Minibinder mutants against a Micromonospora DUF4262 domain-containing protein

Sequence of the target, a DUF4262 domain-containing protein: MSTLEHIFIHTQDSLGRVADRIASTVGMKTSVGPENAIYLSRPAQCDPSREVGGEVALNYLAYPSDVPEEQSLLNAYEIMWDFGYTGRNRDIQLTEARKVFEQLSAARLWPATLVGGLDSLVAAWDPNLGLTWFPPGTSPDAVDRPSWQGYLAHLKA

Starting binder: MTLEEAYEIAKEKYKDAPPSFKKAIERLAFSMRYFIEKGFLTEEEAVEQFLELVEIVGRKFNYFDN

Computed backbone of the complex, before any changes:
Amino acid sequence: MSTLEHIFIHTQDSLGRVADRIASTVGMKTSVGPENAIYLSRPAQCDPSREVGGEVALNYLAYPSDVPEEQSLLNAYEIMWDFGYTGRNRDIQLTEARKVFEQLSAARLWPATLVGGLDSLVAAWDPNLGLTWFPPGTSPDAVDRPSWQGYLAHLKA
Amino acid sequence: MTLEEAYEIAKEKYKDAPPSFKKAIERLAFSMRYFIEKGFLTEEEAVEQFLELVEIVGRKFNYFDN
């Protein structure tokens, strides 16, 4: 169970290069933590006294499965950016994350998805299909494969 | 439960795991501490997420290291 938003990115670029491109694209500061952890943050647009951002890391959900019922769209993305808001408001957090996702998509950097709480597929972008905002309650898991199958197919193409 | 207590529990549970998995647990603990300190998560949320992530990473390492 997650109370963060997550942006998954499909790329062979290193974590450092991904973080630098995100930082320059959406106007965030990069900092480094223990074991070369990479953090991004900036003041929230809705309230400059609060912050948005989080960690860019390898996607821990990227594992193989031979069972169709276990397949998730998220398994196909190499990088996961955890995204939070220090104001402790889930609606504002998602709104900030959507704006960031639009900026990344407009810059056409990498095929990517925006997922709320690891269980709600909010958006996907890729250069062939463009940006889709999914209906509320769309799952990134096998139950809603028809909704997202096109994005997975283009990653493999 | 505190994040440090959850981390110690995970270290003991997986003390015989490969070095790469033990490092992943430590890395996850650092990530959760960052989220707590920045105010993105409460300690309760971070502990719950840490324990869930340890199980996810453990499953991944079993699939790939076996």

All structures here are predicted, and each effect reflects a computed assessment of the interface rather than a measurement.

1. Tyrosine in place of Ser31, in the binder's second helix, gives a far poorer predicted binder than the starting design, which remains the parent. Serine hydrogen-bonds to target Glu55, and a ring may be too bulky here. The mutant cannot be placed reliably on the target, so its contacts are unknown.

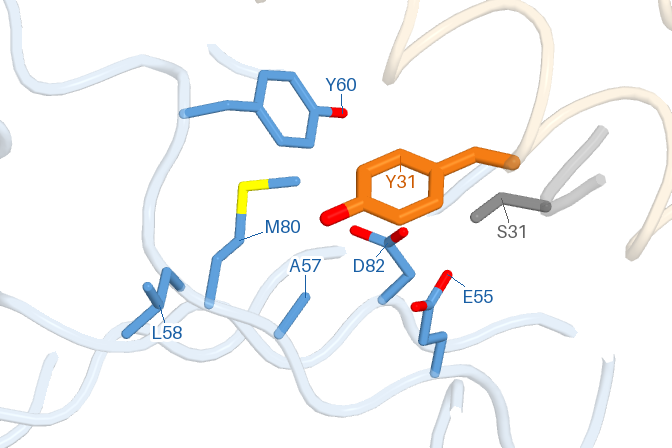
Tyrosine (orange) in place of Ser31 (gray), with target residues including Glu55 and Asp82 in blue. Only one of the repeated predictions is pictured each time, with dashes for its possible hydrogen bonds; the discussion ignores those that don't recur across predictions.

2. With tryptophan in place of Arg27, also in helix 2, the mutant underperforms in silico. Arginine only grazes target Glu35, whereas tryptophan lies against target Ala37, Glu55 and Ala57 and hydrogen-bonds to Glu55. The added contacts do not explain the decline.

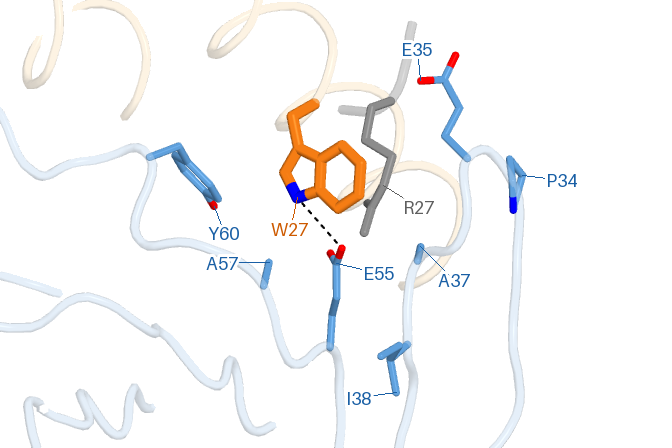
Tryptophan in place of Arg27, near target Glu35, Ala37, Glu55 and Ala57.

3. Tyrosine in place of Phe35, in helix 2, is expected to enhance affinity, and this mutant becomes the parent. The ring stays against target Leu4 and Asp82, while new hydrogen bonds reach Asp82 and the backbone of target Glu55. The hydroxyl probably satisfies polar groups that phenylalanine could only cover.

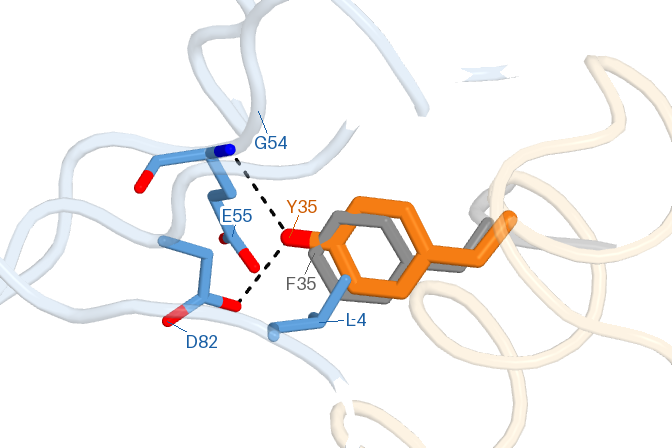
Tyrosine in place of Phe35, with target Leu4, Gly54, Glu55 and Asp82.

4. The modelled interaction gets weaker with isoleucine in place of Ser31, glutamine in place of Lys38, isoleucine in place of Arg59 and glutamate in place of Lys60. The binder loses the Ser31 hydrogen bond to target Glu55 and the Lys38 salt bridge to target Glu51, although Glu60 gains a hydrogen bond to target Tyr63. Given the first mutant, losing serine is a plausible cause, but it is not isolated here.

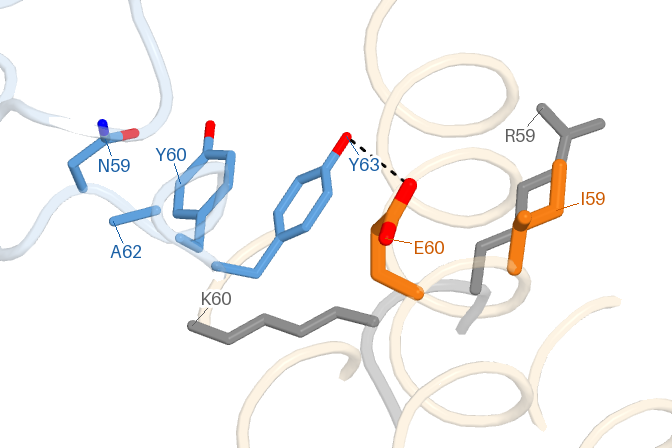
Glutamate in place of Lys60 and isoleucine in place of Arg59, near target Tyr60 and Tyr63.

5. Leucine in place of Phe40, together with methionine in place of Arg59, is disfavored by the calculation. From the loop between helices 2 and 3, leucine still reaches target Gly84, Tyr85 and Thr86 but leaves the strand carrying Glu51, Val52 and Gly53. Position 59 has little contact either way, suggesting that the cost lies in losing a ring broad enough to span both strands.

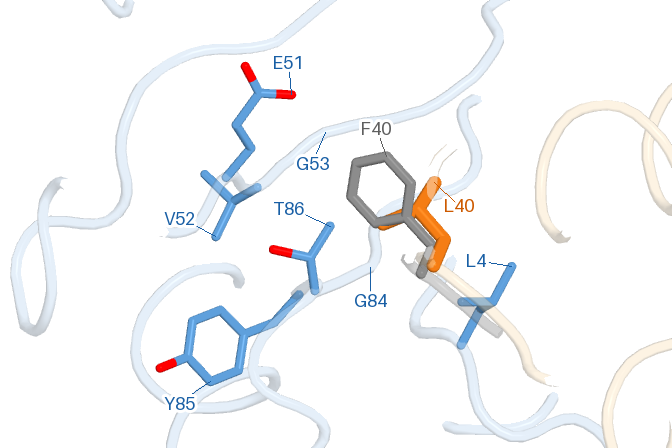
Leucine in place of Phe40, beside target Glu51 to Gly53 and Gly84 to Thr86.

6. Phenylalanine in place of Glu48, in helix 3, leaves predicted binding about the same and is not kept. A hydrogen bond to the backbone of target Met1 gives way to nonpolar contact with that residue, apparently an even trade.

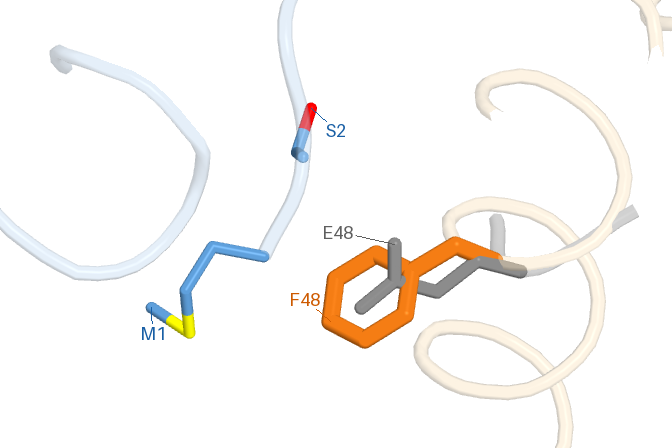
Phenylalanine in place of Glu48, with target Met1 and Ser2.

7. Asparagine in place of Arg27 and tryptophan in place of Leu41 are expected to reduce affinity greatly. In this parent, Arg27 touches target Ala37 and pairs with target Glu55; asparagine does neither. In the loop, tryptophan keeps target Leu4 and adds Ser2, but binder Phe40, Glu45 and Gln49 lose contacts with target Val52, Thr3 and Ser2, respectively. The large ring may crowd its neighbors, though either mutation could be responsible.

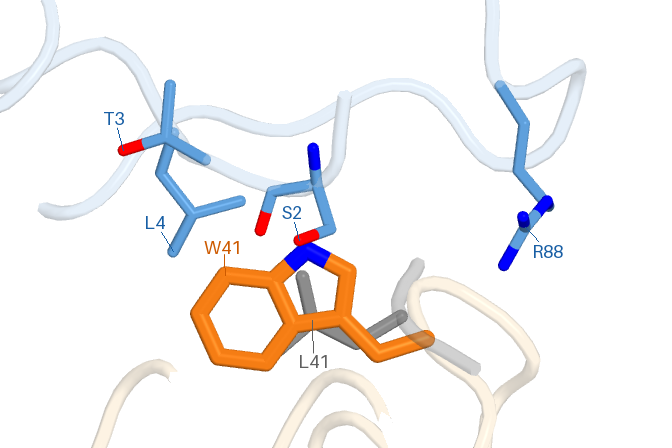
Tryptophan in place of Leu41, near target Ser2, Thr3 and Leu4.

8. With valine in place of Glu52, in helix 3, the mutant roughly matches the parent in silico and is set aside. Glutamate only brushes target Met1 and Ser2, and valine finds no lasting partner, so there seems to be little to lose.

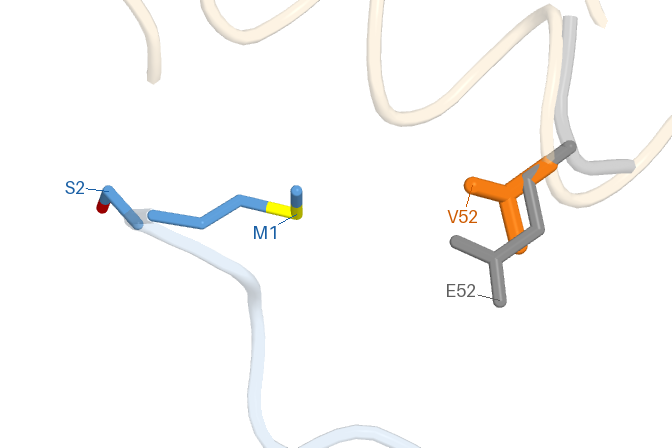
Valine in place of Glu52, with target Met1 and Ser2.

9. Lysine in place of Arg27, serine in place of Phe30, tyrosine in place of Phe40 and alanine in place of Leu53 make a better predicted binder, and all are carried forward. Lys27 leaves target Ala37 and Glu55 for Glu35, and Ser30 largely withdraws from target Pro34. Tyr40 covers the same strands apart from target Glu51, while Ala53 still meets target Tyr60, now joined by binder Ile56. These contacts do not clearly explain the gain, and no single mutation can be credited.

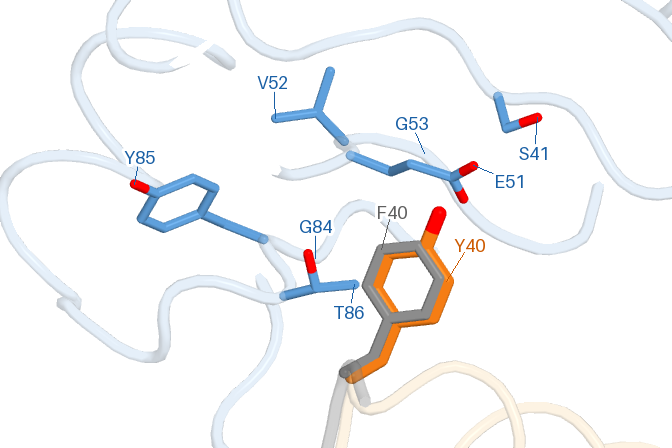
Tyrosine in place of Phe40, with target Val52, Gly53 and Gly84 to Thr86.

10. The calculation is indifferent to leucine in place of Lys38 with aspartate in place of Glu45, so the parent stands. Their salt bridges to target Glu51 and Arg88 disappear, and residue 45 moves from target Thr3 to Ser2. Either those bridges contribute little, or a new one between binder Lys27 and target Glu55 compensates.

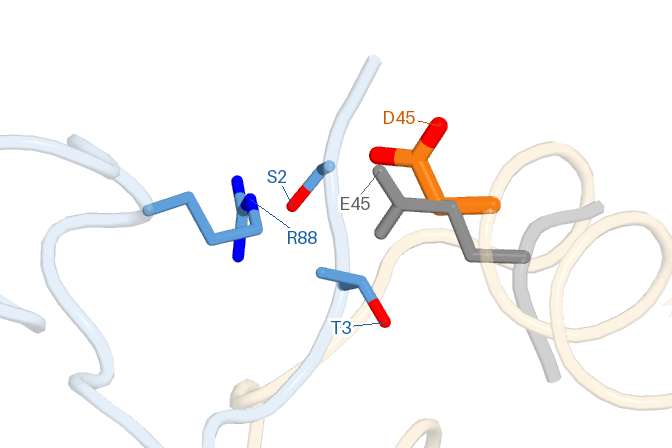
Aspartate in place of Glu45, near target Ser2, Thr3 and Arg88.

11. With leucine in place of Gln49 and lysine in place of Glu52, both in helix 3, the mutant outperforms the parent in silico and replaces it. The binder shifts on the target, and leucine settles against target Leu4 and Leu118, where glutamine made only glancing contacts. Residue 52 trades a hydrogen bond to the backbone of target Met1 for one to that of Gly117, lies along Leu118 and forms a salt bridge with Asp119. Both the hydrophobic fit and the complementary charge plausibly help.

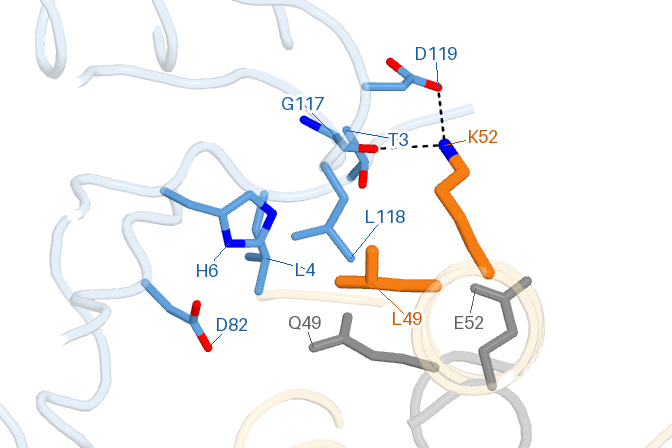
Leucine in place of Gln49 and lysine in place of Glu52, with target Leu4, Gly117, Leu118 and Asp119.

12. Aspartate in place of Glu45, now alone, has little effect on expected affinity and is not kept. The shorter side chain in helix 3 retains target Met1 and Ser2, including the hydrogen bond to the Ser2 backbone, but loses the salt bridge to target Arg88. That arginine instead bonds to the backbone of binder Gly39, which may offset the loss.

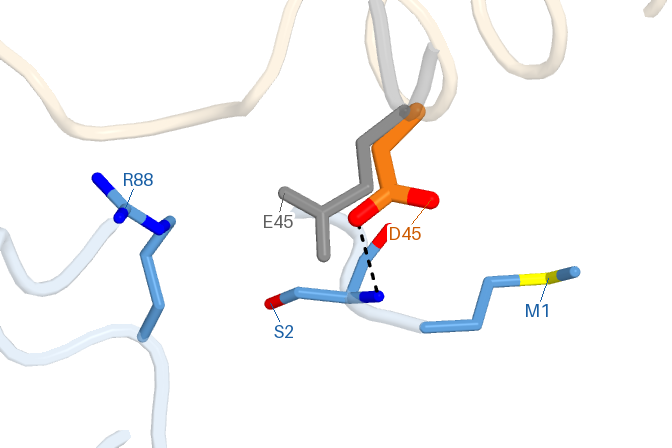
Aspartate in place of Glu45, with target Met1, Ser2 and Arg88.

13. The modelled interaction gets much weaker with threonine in place of Gly39, tryptophan in place of Tyr40, and histidine in place of both Lys52 and Arg59. His52 keeps target Gly117 and Leu118 but lacks the salt bridge to Asp119, and His59 has no stable partner. Trp40 gains target Ser41 and Glu51 while losing Tyr85, and the backbone of both loop residues bonds to target Arg88. The lost charge or a strained loop could be to blame.

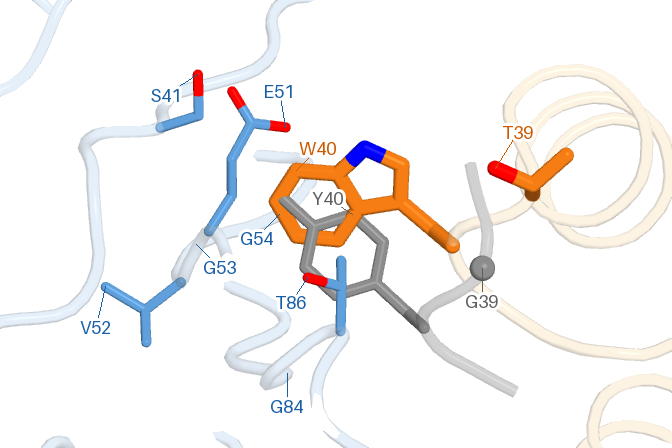
Tryptophan in place of Tyr40 and threonine in place of Gly39, near target Ser41, Glu51 and Thr86.

14. Leucine in place of both Phe21 and Lys38, glycine in place of Tyr34 and aspartate in place of Glu45 give a comparable predicted binder, and the parent stays. Leu21 still meets target Tyr63, and Asp45 behaves as in mutant 12. Glycine gives up most contact with target Tyr39, but Leu38 now rests there, perhaps standing in for the missing ring.

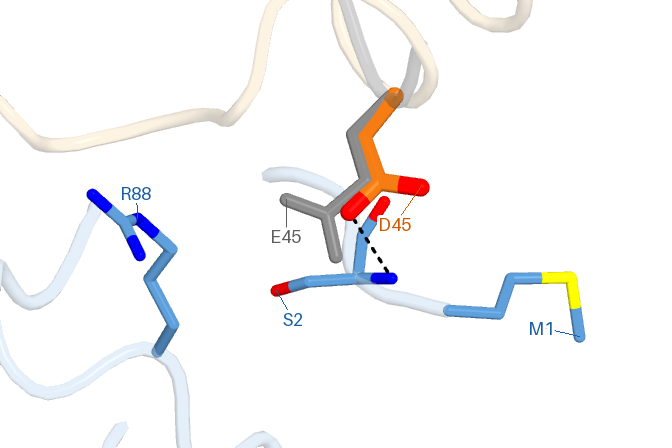
Aspartate in place of Glu45, beside target Met1, Ser2 and Arg88.

15. Arginine in place of Lys38, phenylalanine in place of Tyr40, valine in place of Glu44 and methionine in place of Tyr63 are together neutral in silico and are not adopted. Arg38 pairs with target Glu51 and Met63 reaches target Glu70, while Val44 loses target Met1. Phe40 spans both strands, suggesting that the ring matters more than the hydroxyl.

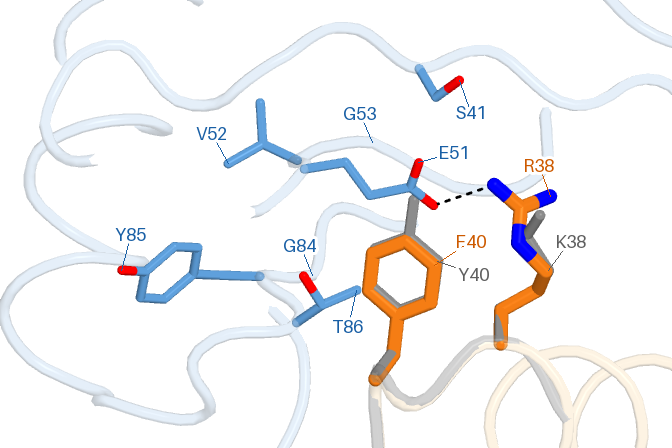
Phenylalanine in place of Tyr40 and arginine in place of Lys38, with target Glu51, Val52 and Tyr85.

16. Serine in place of Thr42, in the loop, leaves the modelled interaction essentially unchanged, and the parent is retained. Both side chains only skim target Arg88, so the methyl group appears dispensable.

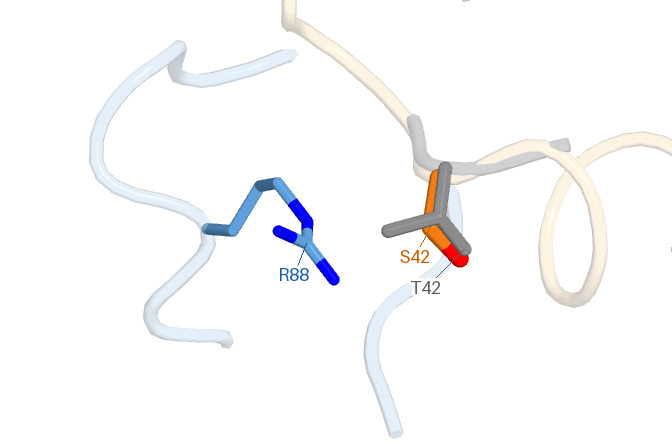
Serine in place of Thr42, near target Arg88.

17. The calculation disfavors glutamine in place of both Thr42 and Glu45, combined with arginine in place of Lys52 and isoleucine in place of Tyr63. Arg52 preserves lysine's contacts, Gln42 leans on target Arg88, and Ile63 has no lasting partner. Gln45, however, loses target Met1, Ser2 and the Arg88 salt bridge, and binder Ile56 leaves target Leu118. Since aspartate is tolerated without that bridge, the other losses may matter more.

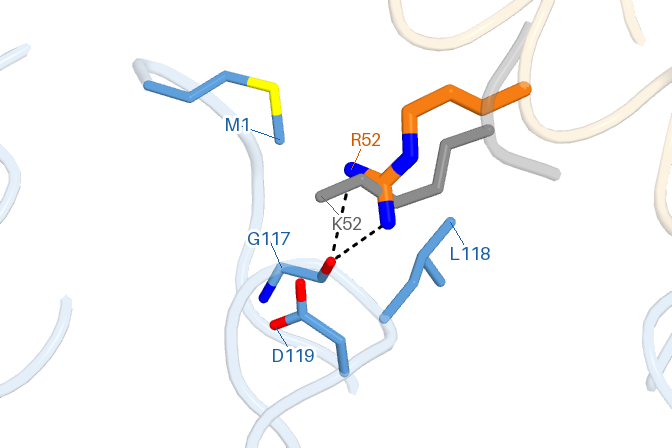
Arginine in place of Lys52, with target Gly117, Leu118 and Asp119.

The best design is mutant 11, which also carries the mutations of mutants 3 and 9. It is a far better predicted binder than the start, with a confidently modelled interface.

Final binder: MTLEEAYEIAKEKYKDAPPSFKKAIEKLASSMRYYIEKGYLTEEEAVELFLKAVEIVGRKFNYFDN

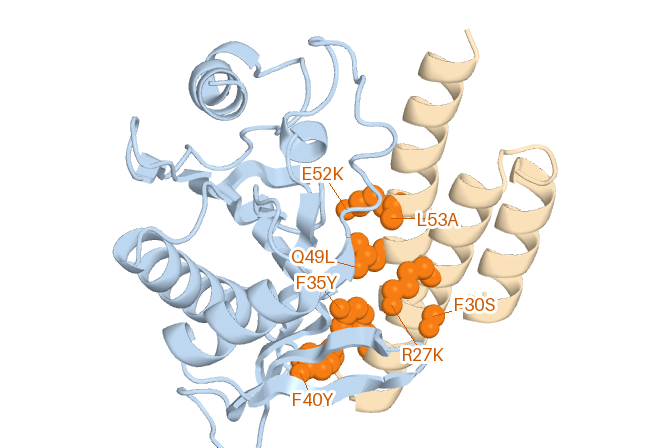
The final complex, with the target pale blue, the binder pale orange and side chains that differ from the start as orange spheres.

The predictions favor tyrosine at binder position 35, covering target Leu4 and hydrogen-bonding to Asp82 and the Glu55 backbone; this is the only gain traced to a single mutation. They also favor phenylalanine or tyrosine at 40, across the target strands around Gly53 and Gly84, and leucine at 49, against target Leu4 and Leu118. That leucine comes with a long, positive side chain at 52, reaching target Gly117 and Asp119. Position 31 appears to suit a small hydrogen-bonding residue facing target Glu55, and position 45 either acidic residue beside target Met1 and Ser2.

The calculations argue against tyrosine at binder position 31 and tryptophan at 27. Less certainly, because these come with other mutations, they argue against isoleucine at 31, asparagine at 27, leucine or tryptophan at 40, tryptophan at 41, glutamine at 45 and histidine at 52. Salt bridges to target Glu51 and Arg88 appear optional for predicted binding.